# A nanobody against a putative quinol monooxygenase

The surface this nanobody covers is mostly helical. One stretch is rich in acidic side chains, another presents proline, histidine, threonine and phenylalanine, and a polar loop lies at the edge. It belongs to a putative quinol monooxygenase from Flavobacteriaceae.

Target sequence: MKVYISAIITSKPEFQDEVREALMDLVKATQQEEACILYDLHQDIDDGNRFLFYEIWEDQEGLDKHNQMPHIKTFQAFSQGKLQVPVMVYKAMKI

Starting nanobody: DVQLVESGGGLVQAGGSLRLSCAASGFTLSDALMYWGRQAPGKGREWVSGIFPSGNRTAYASSVKGRFTISRDNAKNTLYLQMNNLKPEDTALYYCVKQDYNTDEDSGKKGVYEYWGQGTQVTVSS

Here is the predicted structure of the unmutated complex.
Amino acid sequence: MKVYISAIITSKPEFQDEVREALMDLVKATQQEEACILYDLHQDIDDGNRFLFYEIWEDQEGLDKHNQMPHIKTFQAFSQGKLQVPVMVYKAMKI
Amino acid sequence: DVQLVESGGGLVQAGGSLRLSCAASGFTLSDALMYWGRQAPGKGREWVSGIFPSGNRTAYASSVKGRFTISRDNAKNTLYLQMNNLKPEDTALYYCVKQDYNTDEDSGKKGVYEYWGQGTQVTVSS
């Protein structure tokens, strides 16, 4: 069963540019994962600190593997102290 | 051919420092996500530190943060790990790893693949 994810990353203003670049690198790596159907990143027009992911995964197993990938571990460790709030993740179904 | 050759390991007393090097060939280091992994005796492989392809965006496992520094020299196509304040629990075989995210040319199937070096041993005595 496909897994639909919406995620929000909100950087601190002083780290906006480096968080954006790290997220763009994360997109390139994640899109190569076998289970990744869609991994789109958008920056909020009204608040440049806010980055929005829309993701589609083949199944939960694929998403679980993604969460253990080196590029994810690298981003998680990189982002410590650079976000206004913890990453917000919403697992959803298509309606 | 992708080739990764680690060096700089050795025996060091606790509190000491070592600098590991990883000479890379067959690809451009700045185009790849690179990381250092390690494997202690009788344990699984552990991610230690990573660096994103462009820029100097680096990250560290909590167990080494503040003590280890990953860096690269693109002109020499070489990745480094500066290890300070070493502890006995840092004893491990250290690997340089290239994460490849290209589509397989023969099958067209996308995937994330890894190339590992042979490793360099770090032994920290108490």

Every structure and binding change here comes from computation, not measurement. Numbering runs sequentially along each chain rather than by an antibody scheme. Substitutions are always in the nanobody, and each variant is built on, and compared with, the best design so far.

## CDR2 and its neighbours

Problem: Is G50->L/P53->E expected to enhance or reduce affinity?

Solution: It is expected to reduce it. In CDR2, G50 grazes target T74 and P53 rests against target D25. The variant has no reliable pose, but leucine may crowd the threonine, and glutamate may repel the aspartate.

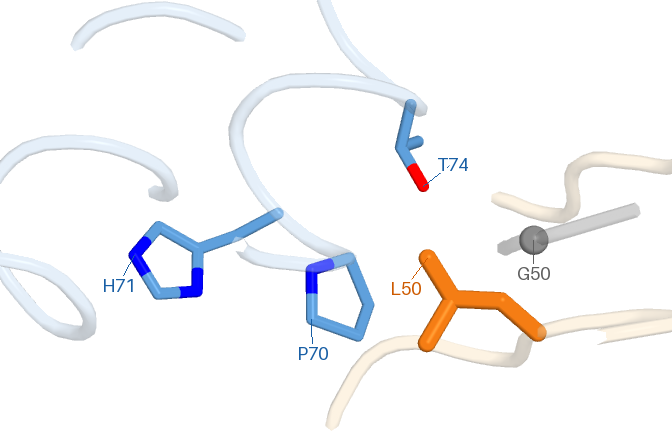
G50->L near target P70, H71 and T74, with the old side chain gray, the new one orange and target residues blue. Here and below, any dashes link polar atoms that lie close in one sampled model; some don't hold up in repeat predictions, and the text doesn't count them.

Problem: What is your best estimate of how G50->R/F52->L affects binding?

Solution: It weakens binding greatly, by this estimate. F52 of CDR2 lies against target A22, D25, T74 and F75, and leucine shrinks that side chain while arginine adds bulk and charge at position 50. With no dependable pose, we cannot separate their effects.

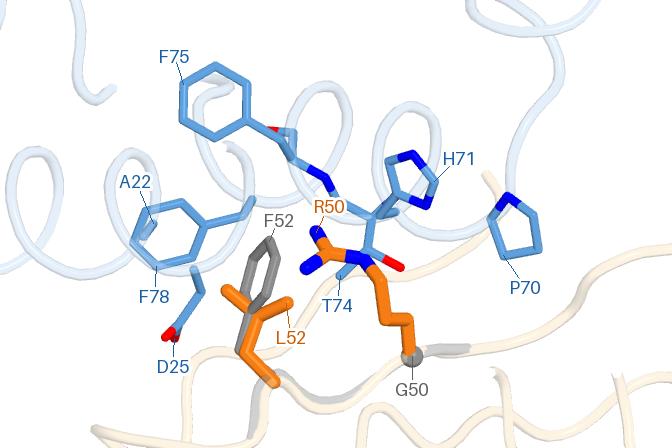
F52->L and G50->R, laid onto the earlier design's pose, near target A22, D25, T74 and F75.

Problem: Is Y35->N/F52->L/N102->D a weaker or stronger partner for the target?

Solution: Weaker, the prediction suggests, and its placement is uncertain. Y35 of CDR1 covers target P70, whereas N102 of CDR3 has no lasting contact. Aromatic rings sit well against proline, so asparagine may offer too little surface.

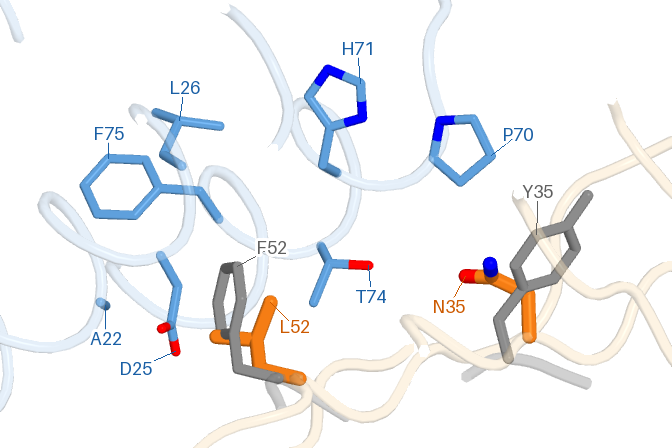
F52->L and Y35->N near target A22, D25, P70 and T74.

Problem: How does Q99->S/K109->N/E114->M, all in CDR3, alter the interaction?

Solution: The modelled interaction is diminished, with no settled pose. Q99 lies against target P70 and hydrogen-bonds to target H71, which serine may be too short to reach. K109 and E114 only brush target E34 and P70, respectively.

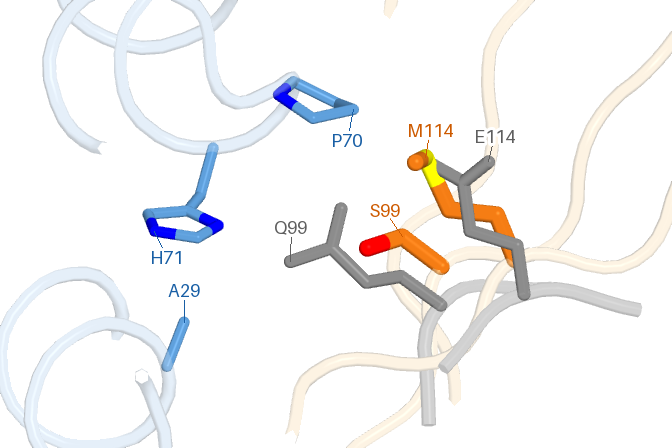
Q99->S and E114->M near target A29, P70 and H71.

Problem: Should we expect Y35->W/F52->N/T58->D to raise or lower affinity?

Solution: We expect lower affinity. The new contacts cannot be read reliably. Asparagine may be too polar for the site F52 fills, tryptophan too large over target P70, or aspartate unwelcome where T58 skims target F78.

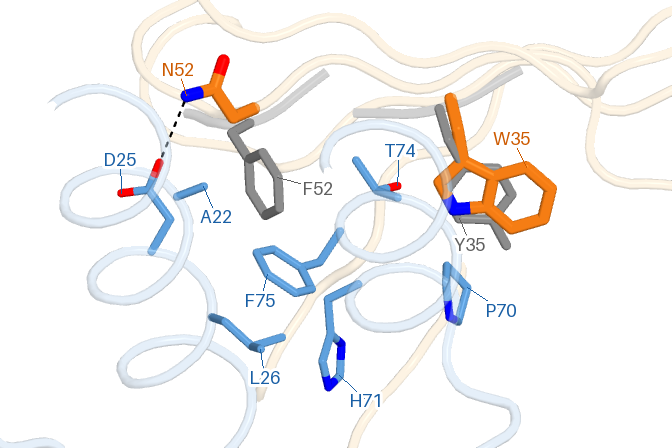
F52->N and Y35->W near target A22, P70, T74 and F75.

## The acidic helix and the CDR3 contacts

Problem: Would you estimate that R57->K/Y101->L/N102->T strengthens, weakens or preserves binding?

Solution: It strengthens binding, by this estimate, and all three substitutions carry forward. In CDR2, R57 forms a salt bridge with target D25; K57 pairs with target E21 instead and also reaches target E18. Meanwhile, the backbone of nanobody S54 gains a hydrogen bond to target D25. In CDR3, L101 keeps tyrosine's contacts with target A29 and Q32, and T102 just reaches the latter. Better pairing along the acidic helix may help, but no substitution is tested alone.

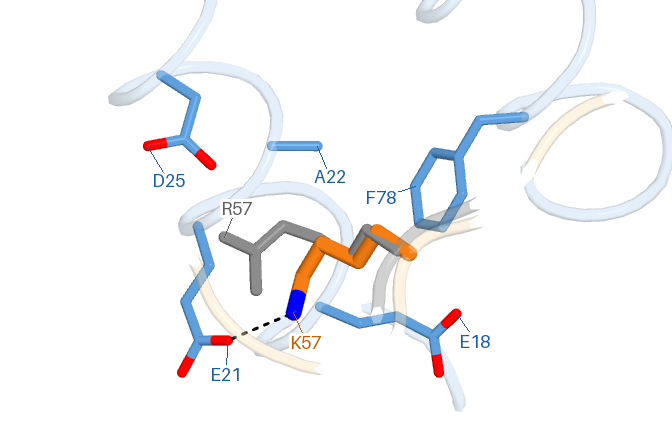
R57->K near target E18, E21, A22, D25 and F78.

Problem: Does K57->R/E114->D make a weaker or stronger partner?

Solution: Neither, the prediction suggests, so the best design so far stands. Arginine returns the salt bridge to target D25, and S54 loses its backbone bond there. D114, like glutamate, only grazes target P70. Nanobody F52 gains target F78, while Q99 shifts its packing from target P70 to H71. These exchanges may roughly cancel.

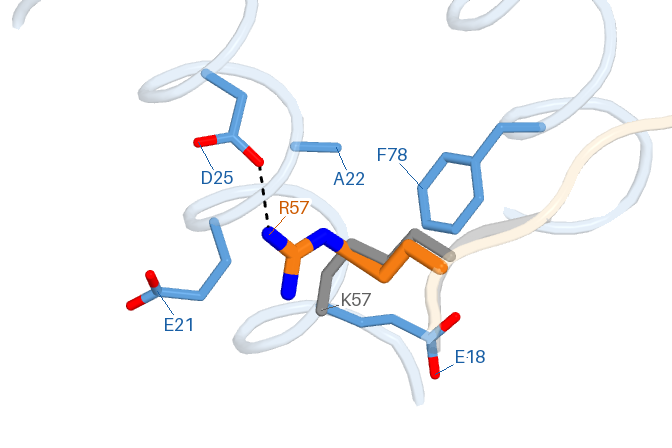
K57->R near target E18, E21, D25 and F78.

Problem: What does F52->H/K57->L/K109->H do to the interaction?

Solution: The predicted interaction is sharply diminished, and no trustworthy pose emerges. In the best design so far, K57 pairs with target E21 and K109 with target E34. Leucine and a mostly neutral histidine probably forfeit those salt bridges, while H52 makes a largely nonpolar contact more polar.

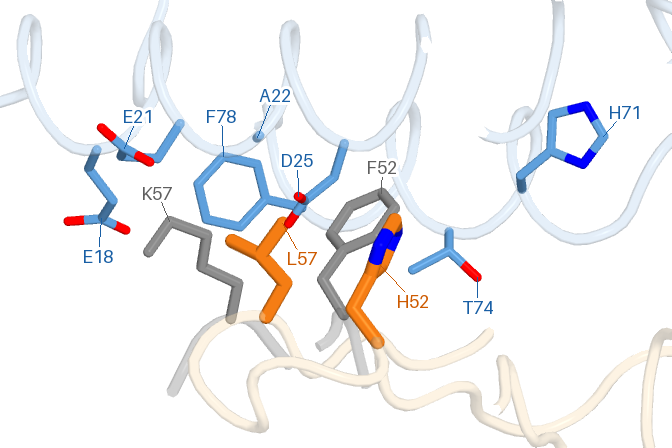
F52->H and K57->L near target E21, A22, D25, T74 and F78.

Problem: Is N56->G/E114->D expected to be affinity-enhancing or affinity-reducing?

Solution: It is expected to be enhancing, and both substitutions are kept. Position 56 has no lasting target contact before or after, and position 114 still just brushes target P70. Elsewhere, framework W47 gains a hydrogen bond to target T74, and F52 and Q99 shift as they did with K57->R/E114->D. Glycine may let CDR2 settle more comfortably, though the substituted residues' own contacts do not explain the gain.

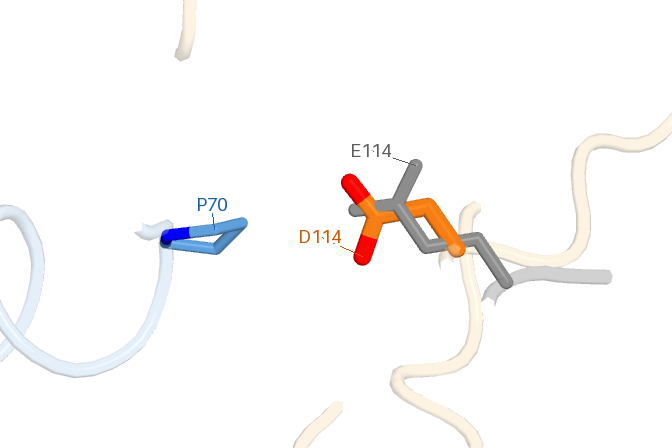
E114->D beside target P70.

## Between the helices

Problem: How would you estimate that F52->Y/P53->E/V112->Y changes binding?

Solution: It weakens binding greatly, by this estimate, leaving the pose unresolved. Tyrosine adds a hydroxyl where F52 meets both helices, and glutamate again approaches target D25. The other tyrosine replaces a compact CDR3 valine against target Q32 and E33. Crowding and repulsion are both plausible.

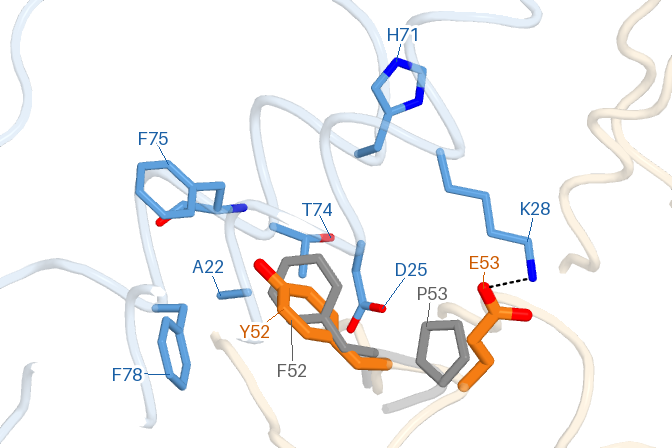
F52->Y and P53->E near target A22, D25, K28, T74 and F75.

Problem: Is F52->I/T58->I a stronger or weaker partner?

Solution: Much weaker, as predicted, with no secure placement. Isoleucine keeps position 52 hydrophobic, but its branch near the backbone may fit poorly between target A22 and T74. The larger side chain at 58, where threonine only skims target F78, could also contribute.

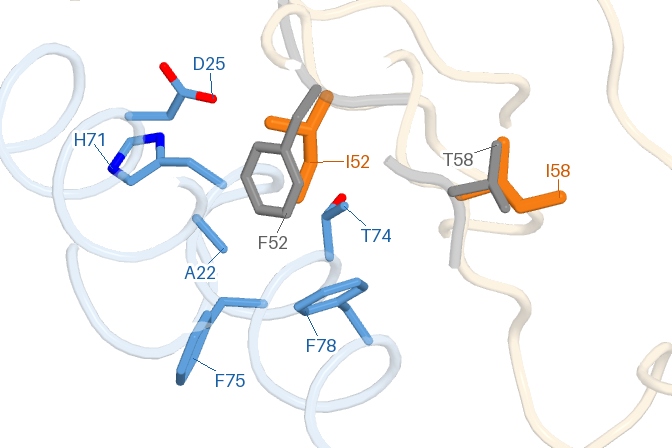
F52->I and T58->I near target A22, T74, F75 and F78.

Problem: How does Y35->F/G50->L/F52->N alter the interaction?

Solution: The computed interaction is greatly diminished, and the pose is unreliable. Phenylalanine retains a ring for target P70, so suspicion falls more on bulk at 50 and polarity at 52, both beside target T74.

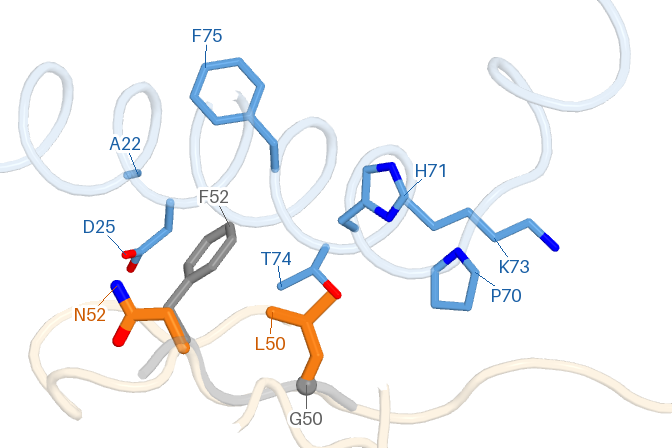
F52->N and G50->L, laid onto the earlier design's pose, near target A22, P70, T74 and F75.

Problem: Do you expect A32->P/F52->L/K57->R to enhance or reduce affinity?

Solution: It is expected to enhance it, and all three substitutions carry forward. L52 keeps target A22 and T74 but gives up target D25, F75 and F78. R57 now retains lysine's salt bridge to target E21. P32, like alanine, has no lasting contact, yet its neighbour L33 gains target P70 and T74, while Q99 loses its packing on target H71. Proline may help shape CDR1. Leucine at 52 is evidently acceptable here, so its earlier setbacks may reflect the accompanying substitutions.

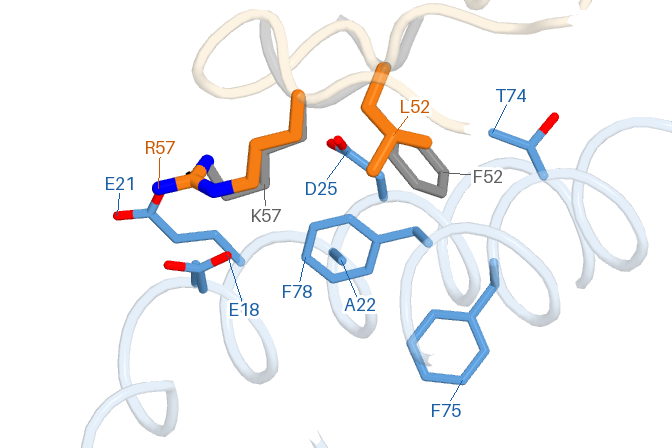
F52->L and K57->R near target E21, A22, D25, T74 and F78.

Problem: By your estimate, does G50->Q/R57->Y/D114->T strengthen, weaken or preserve binding?

Solution: The estimate is a large weakening, without a credible pose. Tyrosine cannot replace arginine's salt bridge to target E21, and glutamine again enlarges position 50 beside target T74. D114 has little contact to lose.

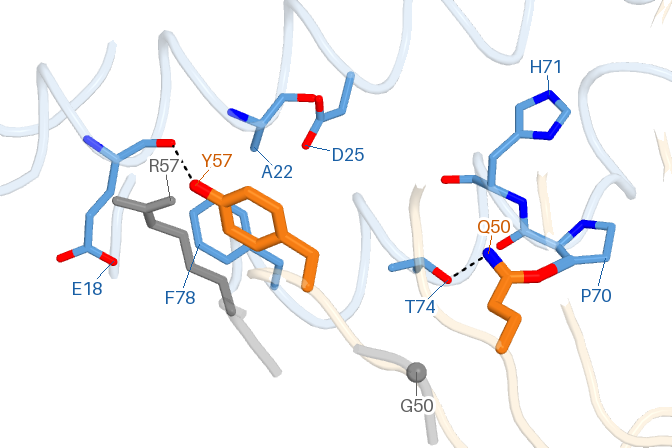
R57->Y and G50->Q near target E18, D25, T74 and F78.

## The loop and the flanking helices

Problem: Is S54->Y/R57->K/K110->R a weaker or stronger partner?

Solution: Weaker, according to the prediction. Y54 touches target E21 and keeps the backbone bond to target D25, but loses serine's side-chain bond. K57 does not pair with target E21 here, perhaps because the tyrosine intrudes. In CDR3, K110 hydrogen-bonds to the backbone of target Q31 and C36, and arginine adds the backbone of target E33 and E34, apparently without making up the loss.

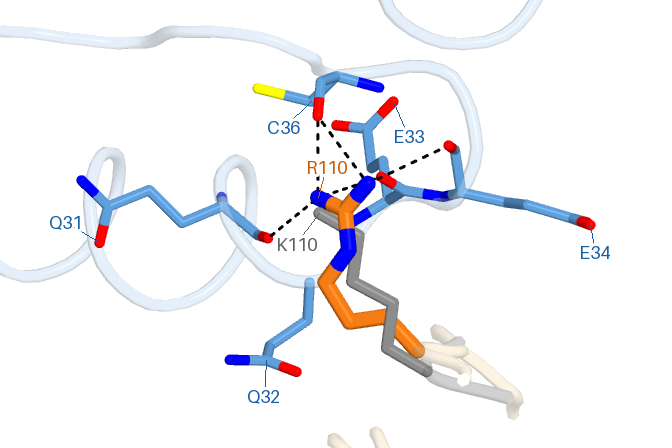
K110->R near target Q31, Q32, E33, E34 and C36.

Problem: What happens to the interaction with R57->H/A59->V/G111->Q?

Solution: It is predicted to fall steeply, and the pose is uncertain. Histidine probably gives up the salt bridge to target E21. A59 nestles against target T74, A77 and F78, and G111 bonds backbone to backbone with target Q32, so neither may have room to grow.

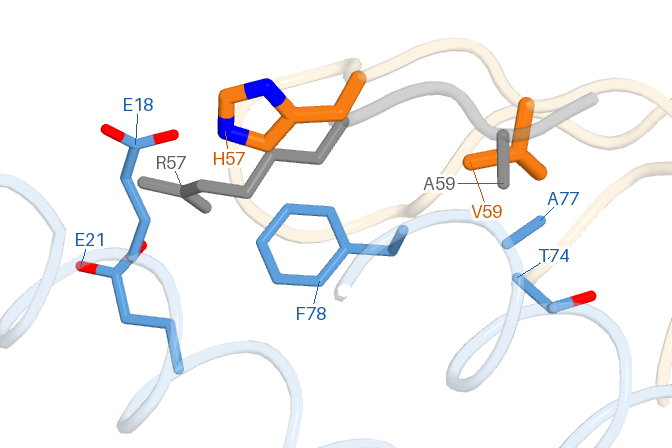
A59->V and R57->H near target E21, T74, A77 and F78.

Problem: Is S54->G/K109->N/K110->R expected to raise or lower affinity?

Solution: It is expected to lower it greatly. G54 loses serine's hydrogen bonds to target D25, and N109 loses lysine's salt bridge to target E34. R110 again bonds more widely to the target loop's backbone, but that seems a poor trade for losing both anchors.

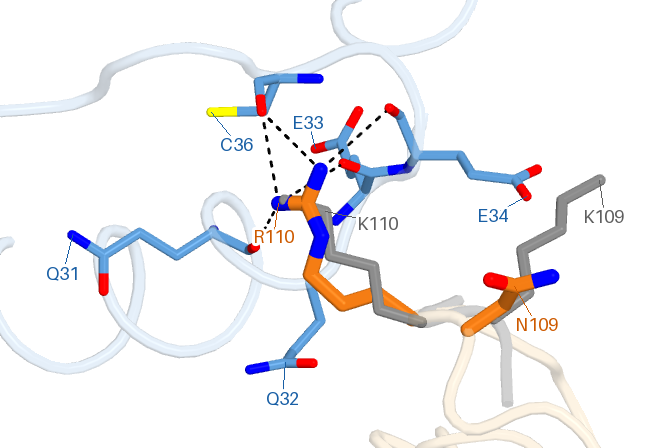
K110->R and K109->N near target Q31, E33, E34 and C36.

Problem: What is your estimate for binding with L33->Y/L101->T/K109->R?

Solution: It weakens, by this estimate. Y33 keeps target H71 and T74, leaves target P70, and reaches target D25, A29 and the backbone of L26. T101 keeps target Q32 but loses A29, while R109 preserves the salt bridge to target E34. The lost nonpolar contacts may outweigh tyrosine's new ones, though the cause is not isolated.

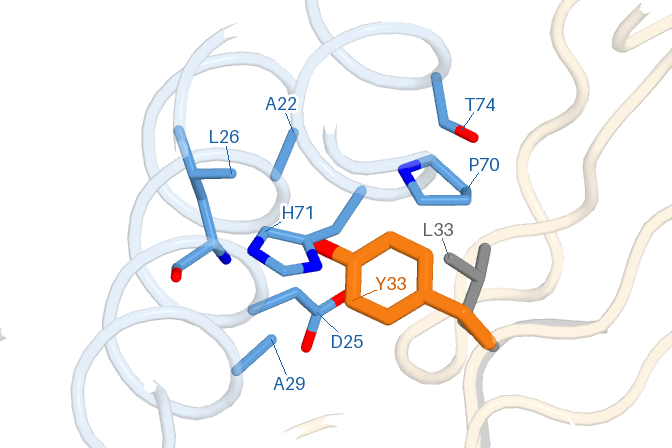
L33->Y near target D25, L26, A29, P70, H71 and T74.

## What this target asks of a binder

The best design overall carries A32->P/F52->L/N56->G/Y101->L/N102->T/E114->D, with position 57 back at arginine. It has a confidently modelled interface and is predicted to bind far better than the start.

Its sequence: DVQLVESGGGLVQAGGSLRLSCAASGFTLSDPLMYWGRQAPGKGREWVSGILPSGGRTAYASSVKGRFTISRDNAKNTLYLQMNNLKPEDTALYYCVKQDLTTDEDSGKKGVYDYWGQGTQVTVSS

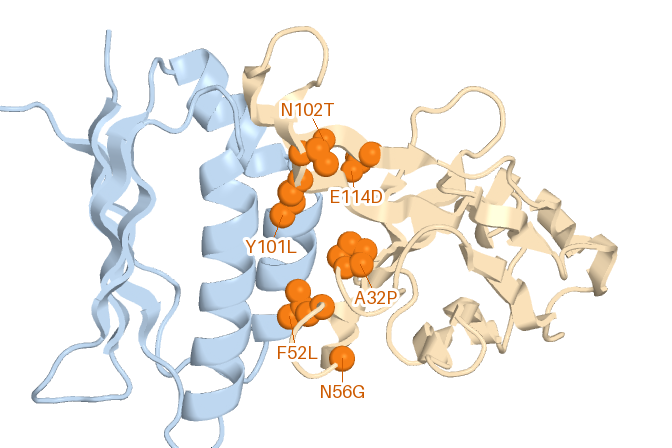
The whole final complex, with the target pale blue, the binder pale orange and side chains that differ from the start as orange spheres.

Because substitutions come in groups, the lessons are inferences. On the acidic helix, the predictions favor arginine or lysine at nanobody position 57, for target E21, and serine at 54, for target D25. At the loop, they favor a positive charge at 109 for target E34, with K110 and G111 bonding to the target's backbone.

Across the helices, they favor leucine or phenylalanine at 52, leucine at 33 and 101, and the aromatic Y35 and W47 against target P70 and T74, respectively. Q99 supplies the hydrogen bond to target H71.

The predictions argue against enlarging the nanobody's G50, A59 or G111, putting a polar residue at 52 or glutamate at 53, or removing the positive charge at 57 or 109. They favor a close fit with well-matched charges over simply adding contacts.